# Designing a minibinder against Immunity protein 50

The target is Immunity protein 50 of a polymorphic toxin system.

Target sequence: MAYTALVKRLDPQIEEEVIIEIEGIEFTGFAFICPYKIEVGKSYPVSIGFTILNELMIREIQGEKKEIERIGLGYEYYIRGLLHEDKIDAGLVFTDEDEYFFDYPELMDKYIEIKVDRISIEFLRTTTD

Starting minibinder: NEIIIILEALLEAVQAFKKRVKEEIMKNGGKMSRPERRMLEYLNYIEIRLKKLLRAEKEAEEQ

Modelled complex:
């Protein structure tokens, strides 16, 4: 799933840290490899995912909530939404690149909450080939 | 301050490893393998922690 992300801010001390806005939703994430130079105020194609550094915290929730909730002022988020295949639809679609959802077939097609240590951002090449 | 010296050396080592991993990824067309991505995630986490510890130590020394 690709989105157009507006780069709102880059951190002068932490080169991988970026604040982006997608479809009016702003959040802080981390991008480790970028195929081009990123500039504040410009938009780029991205895909989004998440990083688990600690024990995975995932559970079914009641209600059809789609939310991206920052935990305090840190980098952690609650991501709430519909789990389907390798994705969670929280209003924006996050991809599970590490195959964590594979171990939770009982949660497939249910609304869940996952606590992530980081949102991950992949800046996509602009060429179609 | 011996603590600051040690923390600076650790930070430099973490940054060097991160740079080396990124250079290898770029040689491979910029596509990260899962192990490479996981390594960068942990190195970045450690780097941020070391920078925070360094700031705190330098601030305390200025007192």
């Amino acid at each position: 799933m690709a989105y157009t992300a507006l780069v709102k801010r880059l951190d002068p001390q932490i080169e991988e840290e970026v604040i982006i806005e997608i479809e009016g939703i702003e959040f802080t994430g981390f991008a480790f490899i970028c195929p081009y130079k990123i500039e504040v105020g410009k938009s780029y194609p991205v895909s989004i995912g998440f990083t688990i550094l600690n024990e995975l915290m995932i559970r079914e929730i009641q209600g059809e909530k789609k939310e991206i909730e920052r935990i305090g002022l840190g980098y952690e988020y609650y991501i709430r939404g519909l789990l389907h295949e390798d994705k969670i639809d929280a209003g924006l679609v996050f991809t599970d690149e590490d195959e964590y959802f594979f171990d939770y077939p009982e949660l497939m097609d249910k609304y869940i909450e996952i606590k992530v240590d980081r949102i991950s951002i992949e800046f996509l090449r602009t060429t179609t080939d | 301050n011996e603590i600051i010296i040690i923390l600076e050396a650790l930070l430099e080592a973490v940054q060097a490893f991160k740079k080396r991993v990124k250079e290898e990824i770029m040689k491979n067309g910029g596509k990260m393998s899962r192990p490479e991505r996981r390594m960068l995630e942990y190195l970045n986490y450690i780097e941020i922690r070391l920078k925070k510890l360094l700031r705190a130590e330098k601030e305390a020394e200025e007192q």

Everything said here about binding comes from computed structures and predicted outcomes, not from measurement.

## The binder's loop and the middle of its second helix

What does Met32Lys do in the binder's loop? It is predicted to be neutral, so the starting design remains the running best. Methionine rests against target Ile33, whereas lysine only grazes it, and binder Met26 also loses touch with Ile33. These contacts appear to contribute little.

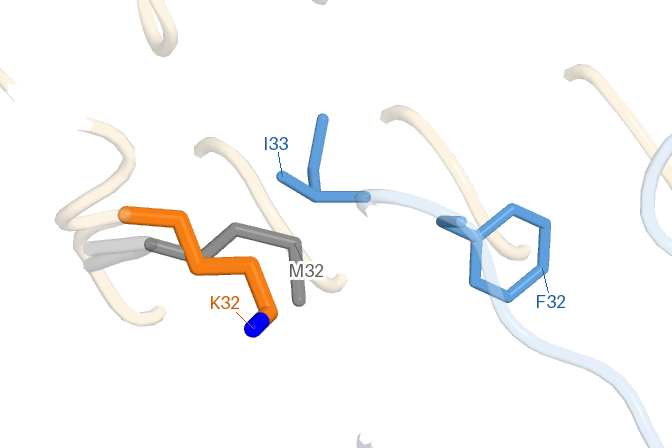
Met32Lys near target Phe32 and Ile33, with the old side chain in gray, the new one in orange and target residues in blue. The close-ups each come from a single predicted structure, whose polar contacts are dashed; some don't hold up in repeat predictions, and the text doesn't count them.

How does Tyr45Glu fare on the second helix? It outperforms the start in silico and becomes the running best. Tyrosine lies against target Leu53. Glutamate keeps that contact and adds a salt bridge to target Arg118, so the gain plausibly comes from supplying an opposite charge while retaining the packing.

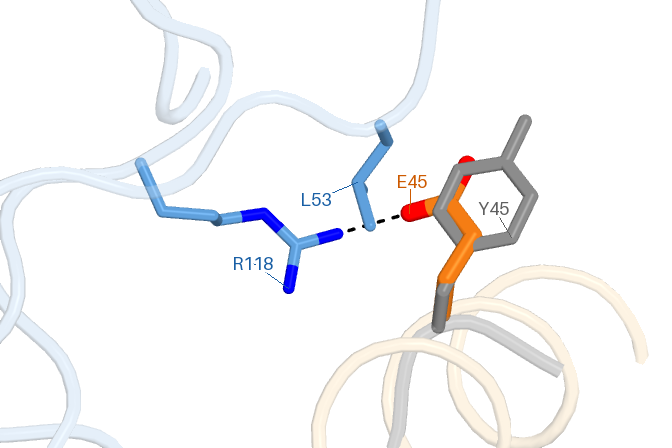
Tyr45Glu with target Leu53 and Arg118.

## Facing target Thr51 and Asp98

What if two side chains on this helix shorten but keep their charges, as in Arg34Lys/Glu41Asp? Predicted affinity is lower, and the pair is dropped. Binder Arg34 contacts target Asp98 and forms a salt bridge with it, while lysine pairs with target Glu99 instead. Asp41 keeps glutamate's contacts with target Phe32 and Thr51 and gains a salt bridge and a backbone hydrogen bond with Arg118, but sits near the like charge of Asp98. Binder Arg37 also loses its bridge to target Glu97. This step cannot divide the blame.

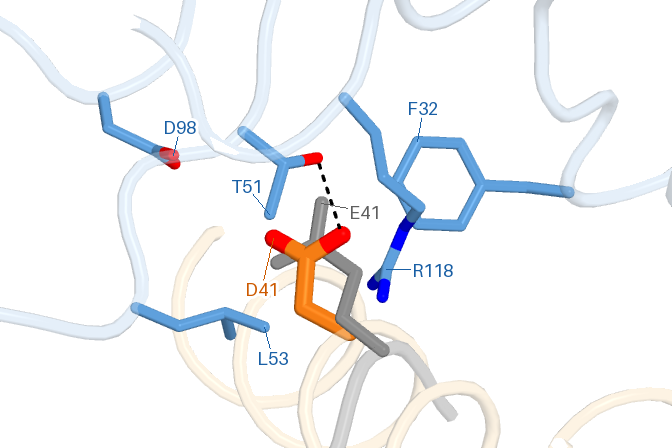
Glu41Asp among target Phe32, Thr51, Leu53, Asp98 and Arg118.

And Glu41Asp by itself? The modelled interface deteriorates sharply. Aspartate again engages target Arg118 and lies close to Asp98, while binder Asn44 loses its hydrogen bond to target Glu16 and its contact with Phe32. Charge repulsion and a disturbed neighbour may outweigh the new bonds.

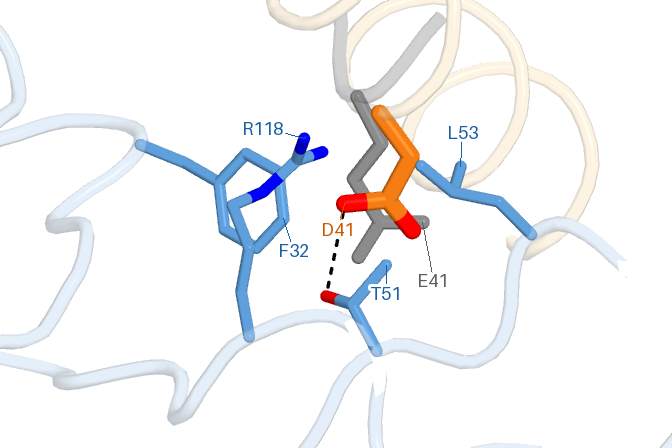
Glu41Asp beside target Phe32, Thr51, Leu53 and Arg118.

Where does Arg37Phe/Tyr42Phe lead, with a phenyl ring at both positions? It underperforms badly in silico, and the binder can no longer be placed reliably. In the running best, Arg37 forms salt bridges with target Glu97 and Asp98, and Tyr42 leans on target Leu53 and hydrogen-bonds to its backbone. Phenylalanine has neither the charge nor the hydroxyl, and either loss could be responsible.

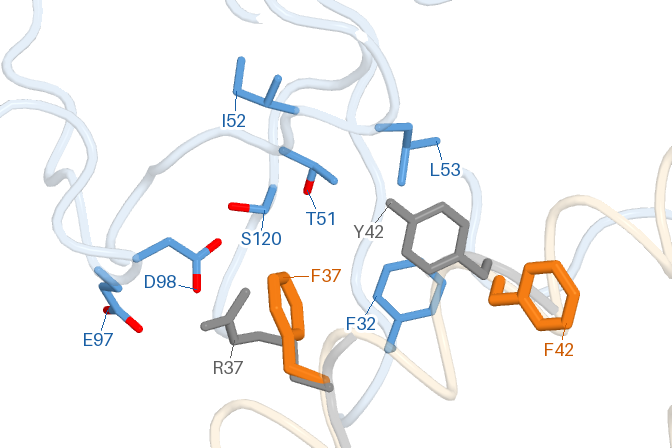
Arg37Phe/Tyr42Phe with target Phe32, Ile52, Leu53, Glu97 and Asp98.

## Along the target's hydrophobic surface

What happens when Met32Asn/Ile48Thr makes the loop and the second helix more polar? The pair is predicted to be strongly deleterious, leaving the binding mode uncertain. Binder Met32 had touched target Ile33, and Ile48 had nestled against target Ile14, Phe30 and Tyr75. Since position 32 tolerated lysine, suspicion falls on the smaller, polar threonine in that hydrophobic patch, though it is not tested alone.

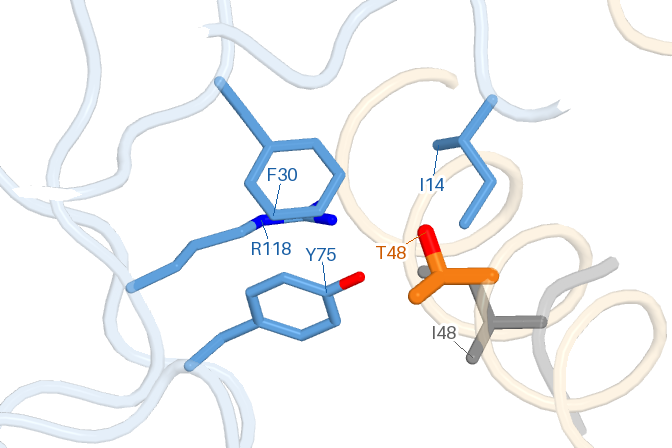
Ile48Thr with target Ile14, Phe30, Tyr75 and Arg118.

How about Leu40Met/Glu45Ala, both on the second helix? This is expected to hurt. Met40 meets target Phe32 just as leucine does, but Ala45 hardly reaches target Leu53 or Arg118 and cannot form glutamate's salt bridge. That loss is the likelier cause, given the earlier gain from Glu45, although methionine may contribute.

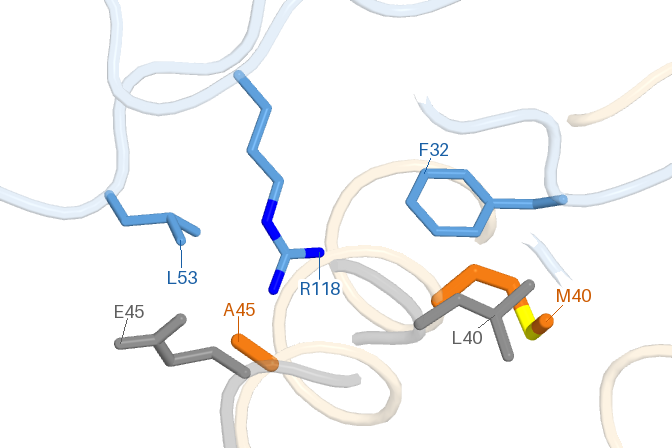
Leu40Met/Glu45Ala near target Phe32, Leu53 and Arg118.

What comes of Glu41Leu/Asn44Ser in the centre of the interface? Predicted affinity is much lower. Leu41 touches target Phe32, Thr51, Leu53 and Arg118, but lacks glutamate's hydrogen bond to Thr51. Ser44 hydrogen-bonds to Arg118, giving up asparagine's bond to target Glu16 and its packing against Phe30 and Phe32. Losing a polar anchor, uncovering the aromatic rings, or both could explain the result.

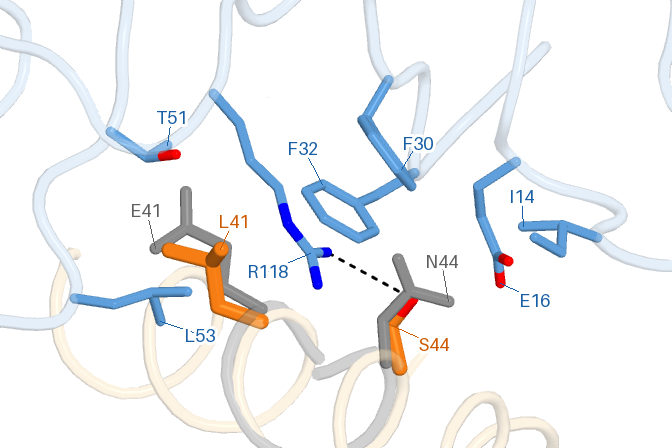
Glu41Leu/Asn44Ser among target Glu16, Phe30, Phe32, Thr51 and Arg118.

What of Lys22Tyr/Glu41Phe, which puts an aromatic ring on each helix? The design falls far behind in silico and yields no trustworthy arrangement of the complex. Binder Lys22, on the first helix, had formed salt bridges with target Glu15 and Glu16 and touched Ile33, while Glu41 had hydrogen-bonded to target Thr51. The rings cannot reproduce those charged interactions and may crowd the site, but their effects are not separated.

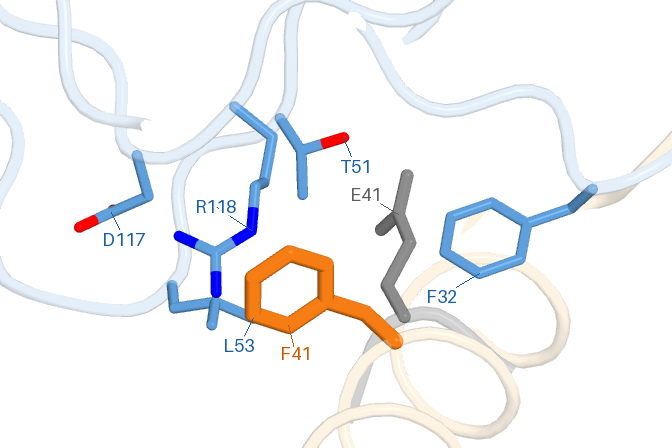
Glu41Phe with target Phe32, Thr51, Leu53, Asp117 and Arg118.

## The target's acidic loop and nearby Thr51

What does Arg34Lys do on its own? It is expected to hurt considerably. Lysine still touches target Asp98, but the salt bridge is gone, suggesting that arginine's reach and broad guanidinium group matter beyond its charge. Curiously, Arg34Lys and Glu41Asp each do more predicted harm alone than together, and the contacts offer no clear reason.

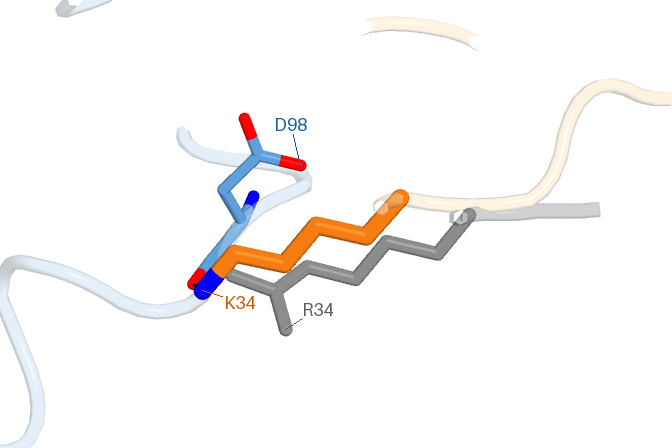
Arg34Lys beside target Asp98.

One helical turn along, what is the effect of Arg37His? The modelled interface deteriorates markedly. Histidine settles against target Phe32 and abandons the salt bridges to Glu97 and Asp98, and a new bridge from binder Glu41 to target Arg118 does not compensate. Shorter and mostly uncharged, histidine seems ill suited to this acidic loop, as phenylalanine may have been.

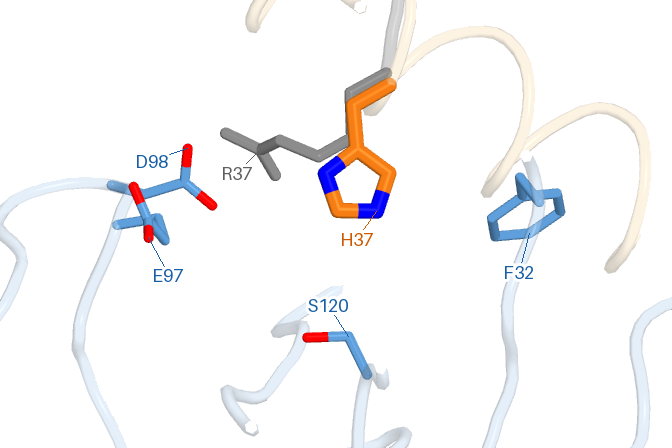
Arg37His with target Phe32, Glu97, Asp98 and Ser120.

How does the combination Arg34Lys/Glu41Asn perform? Predicted affinity drops steeply. Lys34 again touches target Asp98 without a salt bridge. Asn41 contacts target Phe32, Thr51 and Leu53 but makes no hydrogen bond to Thr51, and binder Asn44 slips off target Phe30. Because Arg34Lys is so costly alone, asparagine's share is unknown.

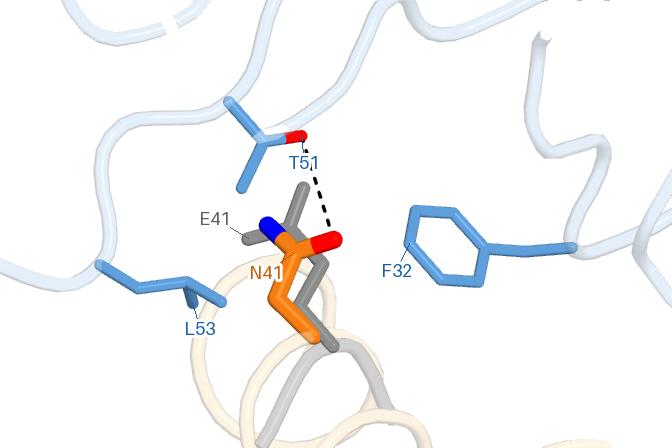
Glu41Asn near target Phe32, Thr51 and Leu53.

## Target Phe30, Phe32 and the Gln13 loop

What happens when Asn44Leu/Lys51Leu replaces two polar residues on the second helix? The modelled interface improves greatly, and this design becomes the running best, with Glu45 retained. Leu44 gives up asparagine's hydrogen bond to target Glu16 and fits against Phe30, Phe32 and Arg118. Leu51 trades lysine's hydrogen bond to the backbone of target Gln13 for packing against Gln13 and Ile14, while binder Ile48 loses touch with Ile14. Binder Glu41 also gains a salt bridge and a backbone hydrogen bond with Arg118. Covering this largely hydrophobic surface with nonpolar side chains probably drives the gain, but neither leucine can be credited separately.

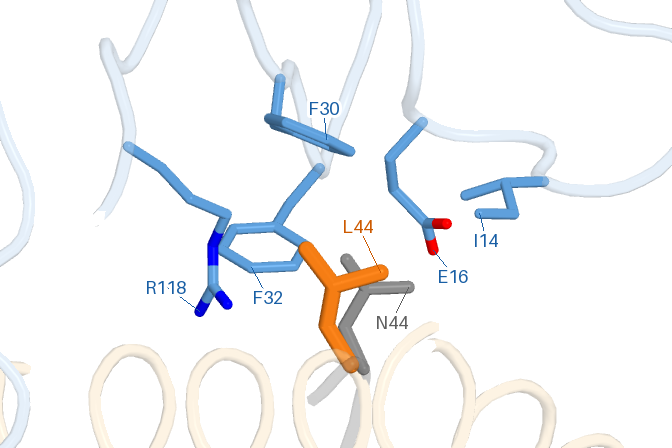
Asn44Leu among target Ile14, Glu16, Phe30, Phe32 and Arg118.

## The binder's C-terminus and the rim of the interface

Does Glu61Ala, near the end of the second helix, make a difference? It is predicted to be neutral and is not kept. Neither glutamate nor alanine has any persistent contact with the target, which fits the lack of effect.

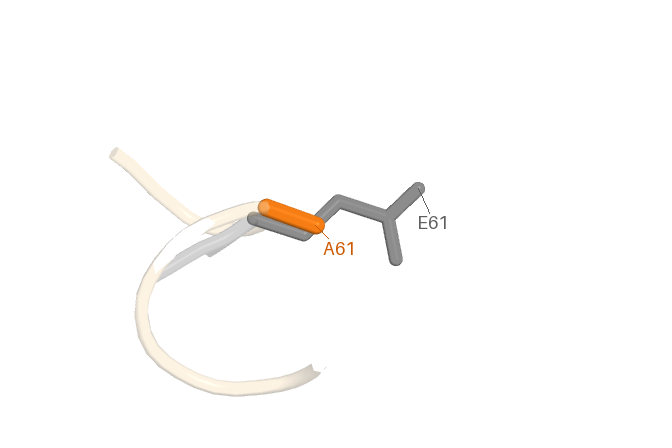
Glu61Ala, with no target residue close enough to be drawn.

What follows from Ile25Met/Arg38Tyr, one change on each helix? The pair underperforms the running best in silico. Met25 preserves isoleucine's contact with target Ile33. Tyr38 hydrogen-bonds to target Tyr100, in place of arginine's bond to the backbone of Ile52. That exchange, along with the removal of positive charge near an acidic loop, may be the cost, though Met25 is not ruled out.

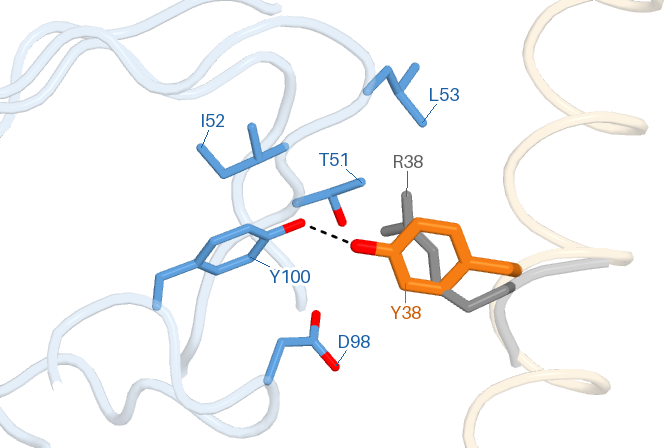
Arg38Tyr with target Thr51, Ile52, Leu53, Asp98 and Tyr100.

## Around the target's aromatic residues

How does the interface respond to Ile48Phe? The change is predicted to be highly deleterious. Binder Ile48 sits against target Phe30 and Tyr75, and phenylalanine touches these plus Ile14 and Arg118. The longer contact list does not explain the loss. Perhaps the rigid ring fits poorly, and with the threonine result this hints at a site suited to a medium-sized aliphatic residue.

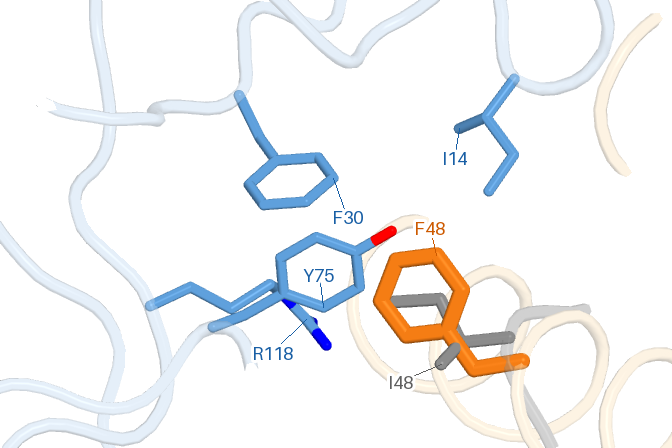
Ile48Phe among target Ile14, Phe30, Tyr75 and Arg118.

And Leu40Trp, beside target Phe32? Predicted affinity is lower. Tryptophan keeps leucine's contact with Phe32 and extends to target Glu16. Meanwhile, binder Lys18 and Lys22 lose their packing against Glu16, and Lys22 also leaves target Ile33. The bulky ring may be displacing the first helix's side chains.

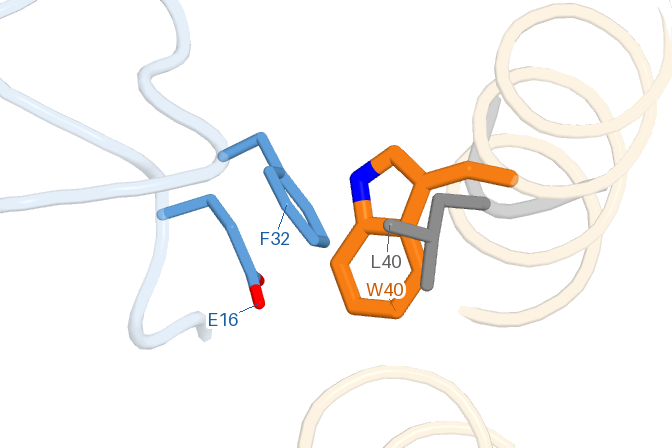
Leu40Trp with target Glu16 and Phe32.

What do the polar rings of Leu40Tyr/Leu44His bring? They are expected to hurt severely, and the prediction settles on no dependable position for the binder. The leucines had covered target Phe32, with Leu44 also meeting Phe30 and Arg118. Extra bulk at 40 and renewed polarity at 44 are both plausible causes, but there are no reliable new contacts to check.

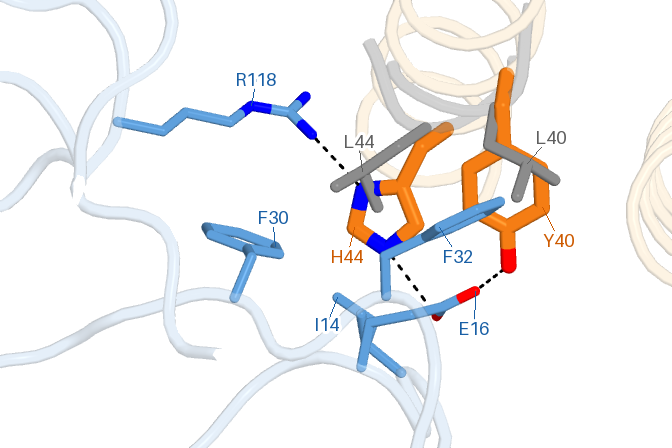
Leu40Tyr/Leu44His near target Ile14, Glu16, Phe30, Phe32 and Arg118.

What about Leu43Tyr, between those two positions? Predicted affinity is essentially unchanged, and the running best stands. Neither side chain engages the target consistently. Elsewhere, binder Arg34 gains a salt bridge to target Glu99, binder Arg55 hydrogen-bonds to target Gln13, and the loop's Met32 leaves target Ile33, with no evident net effect.

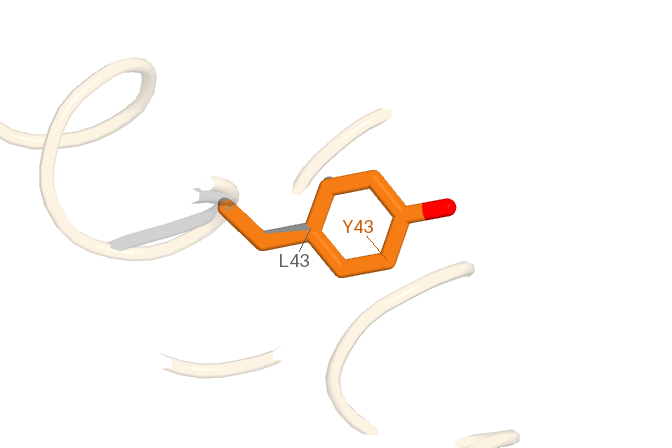
Leu43Tyr, with no target residue near enough to be shown.

## What this target wants from a binder

The best design overall carries Asn44Leu/Tyr45Glu/Lys51Leu. It far outperforms the start in silico, and its interface is modelled with confidence.

Final sequence: NEIIIILEALLEAVQAFKKRVKEEIMKNGGKMSRPERRMLEYLLEIEIRLLKLLRAEKEAEEQ

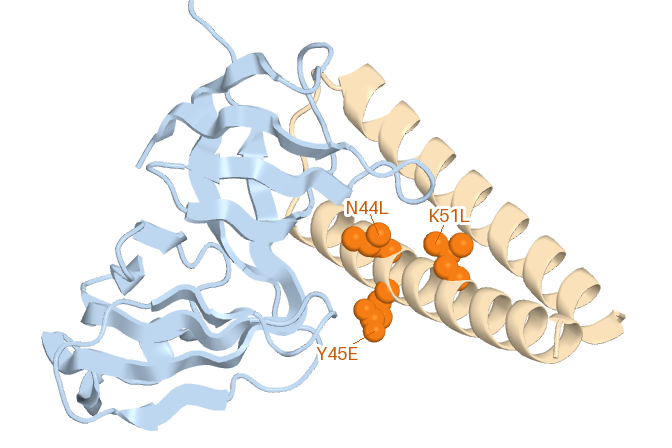
The whole final complex, with the target in pale blue, the binder in pale orange and the side chains that differ from the start as orange spheres.

The predictions favor a second helix that lays medium-sized aliphatic side chains along the target's hydrophobic surface. Binder Leu40 covers target Phe32, Leu44 covers Phe30 and Phe32, Ile48 meets Phe30 and Tyr75, and Leu51 meets Gln13 and Ile14. The evidence for Leu44 and Leu51 applies to them as a pair.

Beside this strip, they favor long, well-matched charges. Binder Arg34 and Arg37 engage the target's acidic loop at Glu97 and Asp98. Binder Glu41 and Glu45 pair with target Arg118, and Glu41 also hydrogen-bonds to Thr51. Binder Arg38 and Tyr42, which bond to the target backbone at Ile52 and Leu53, and Lys22, which faces target Glu15 and Glu16, look worth keeping, although each was only changed alongside another residue. Binder positions 32, 43 and 61 tolerate lysine, tyrosine and alanine respectively.

The predictions argue against large rings at binder positions 40 and 48, against removing the charge at 37, and against shortening Arg34 or Glu41 even when the charge is preserved. Extra contacts alone are no guarantee of higher predicted affinity, as the size and chemistry of each side chain also appear to matter.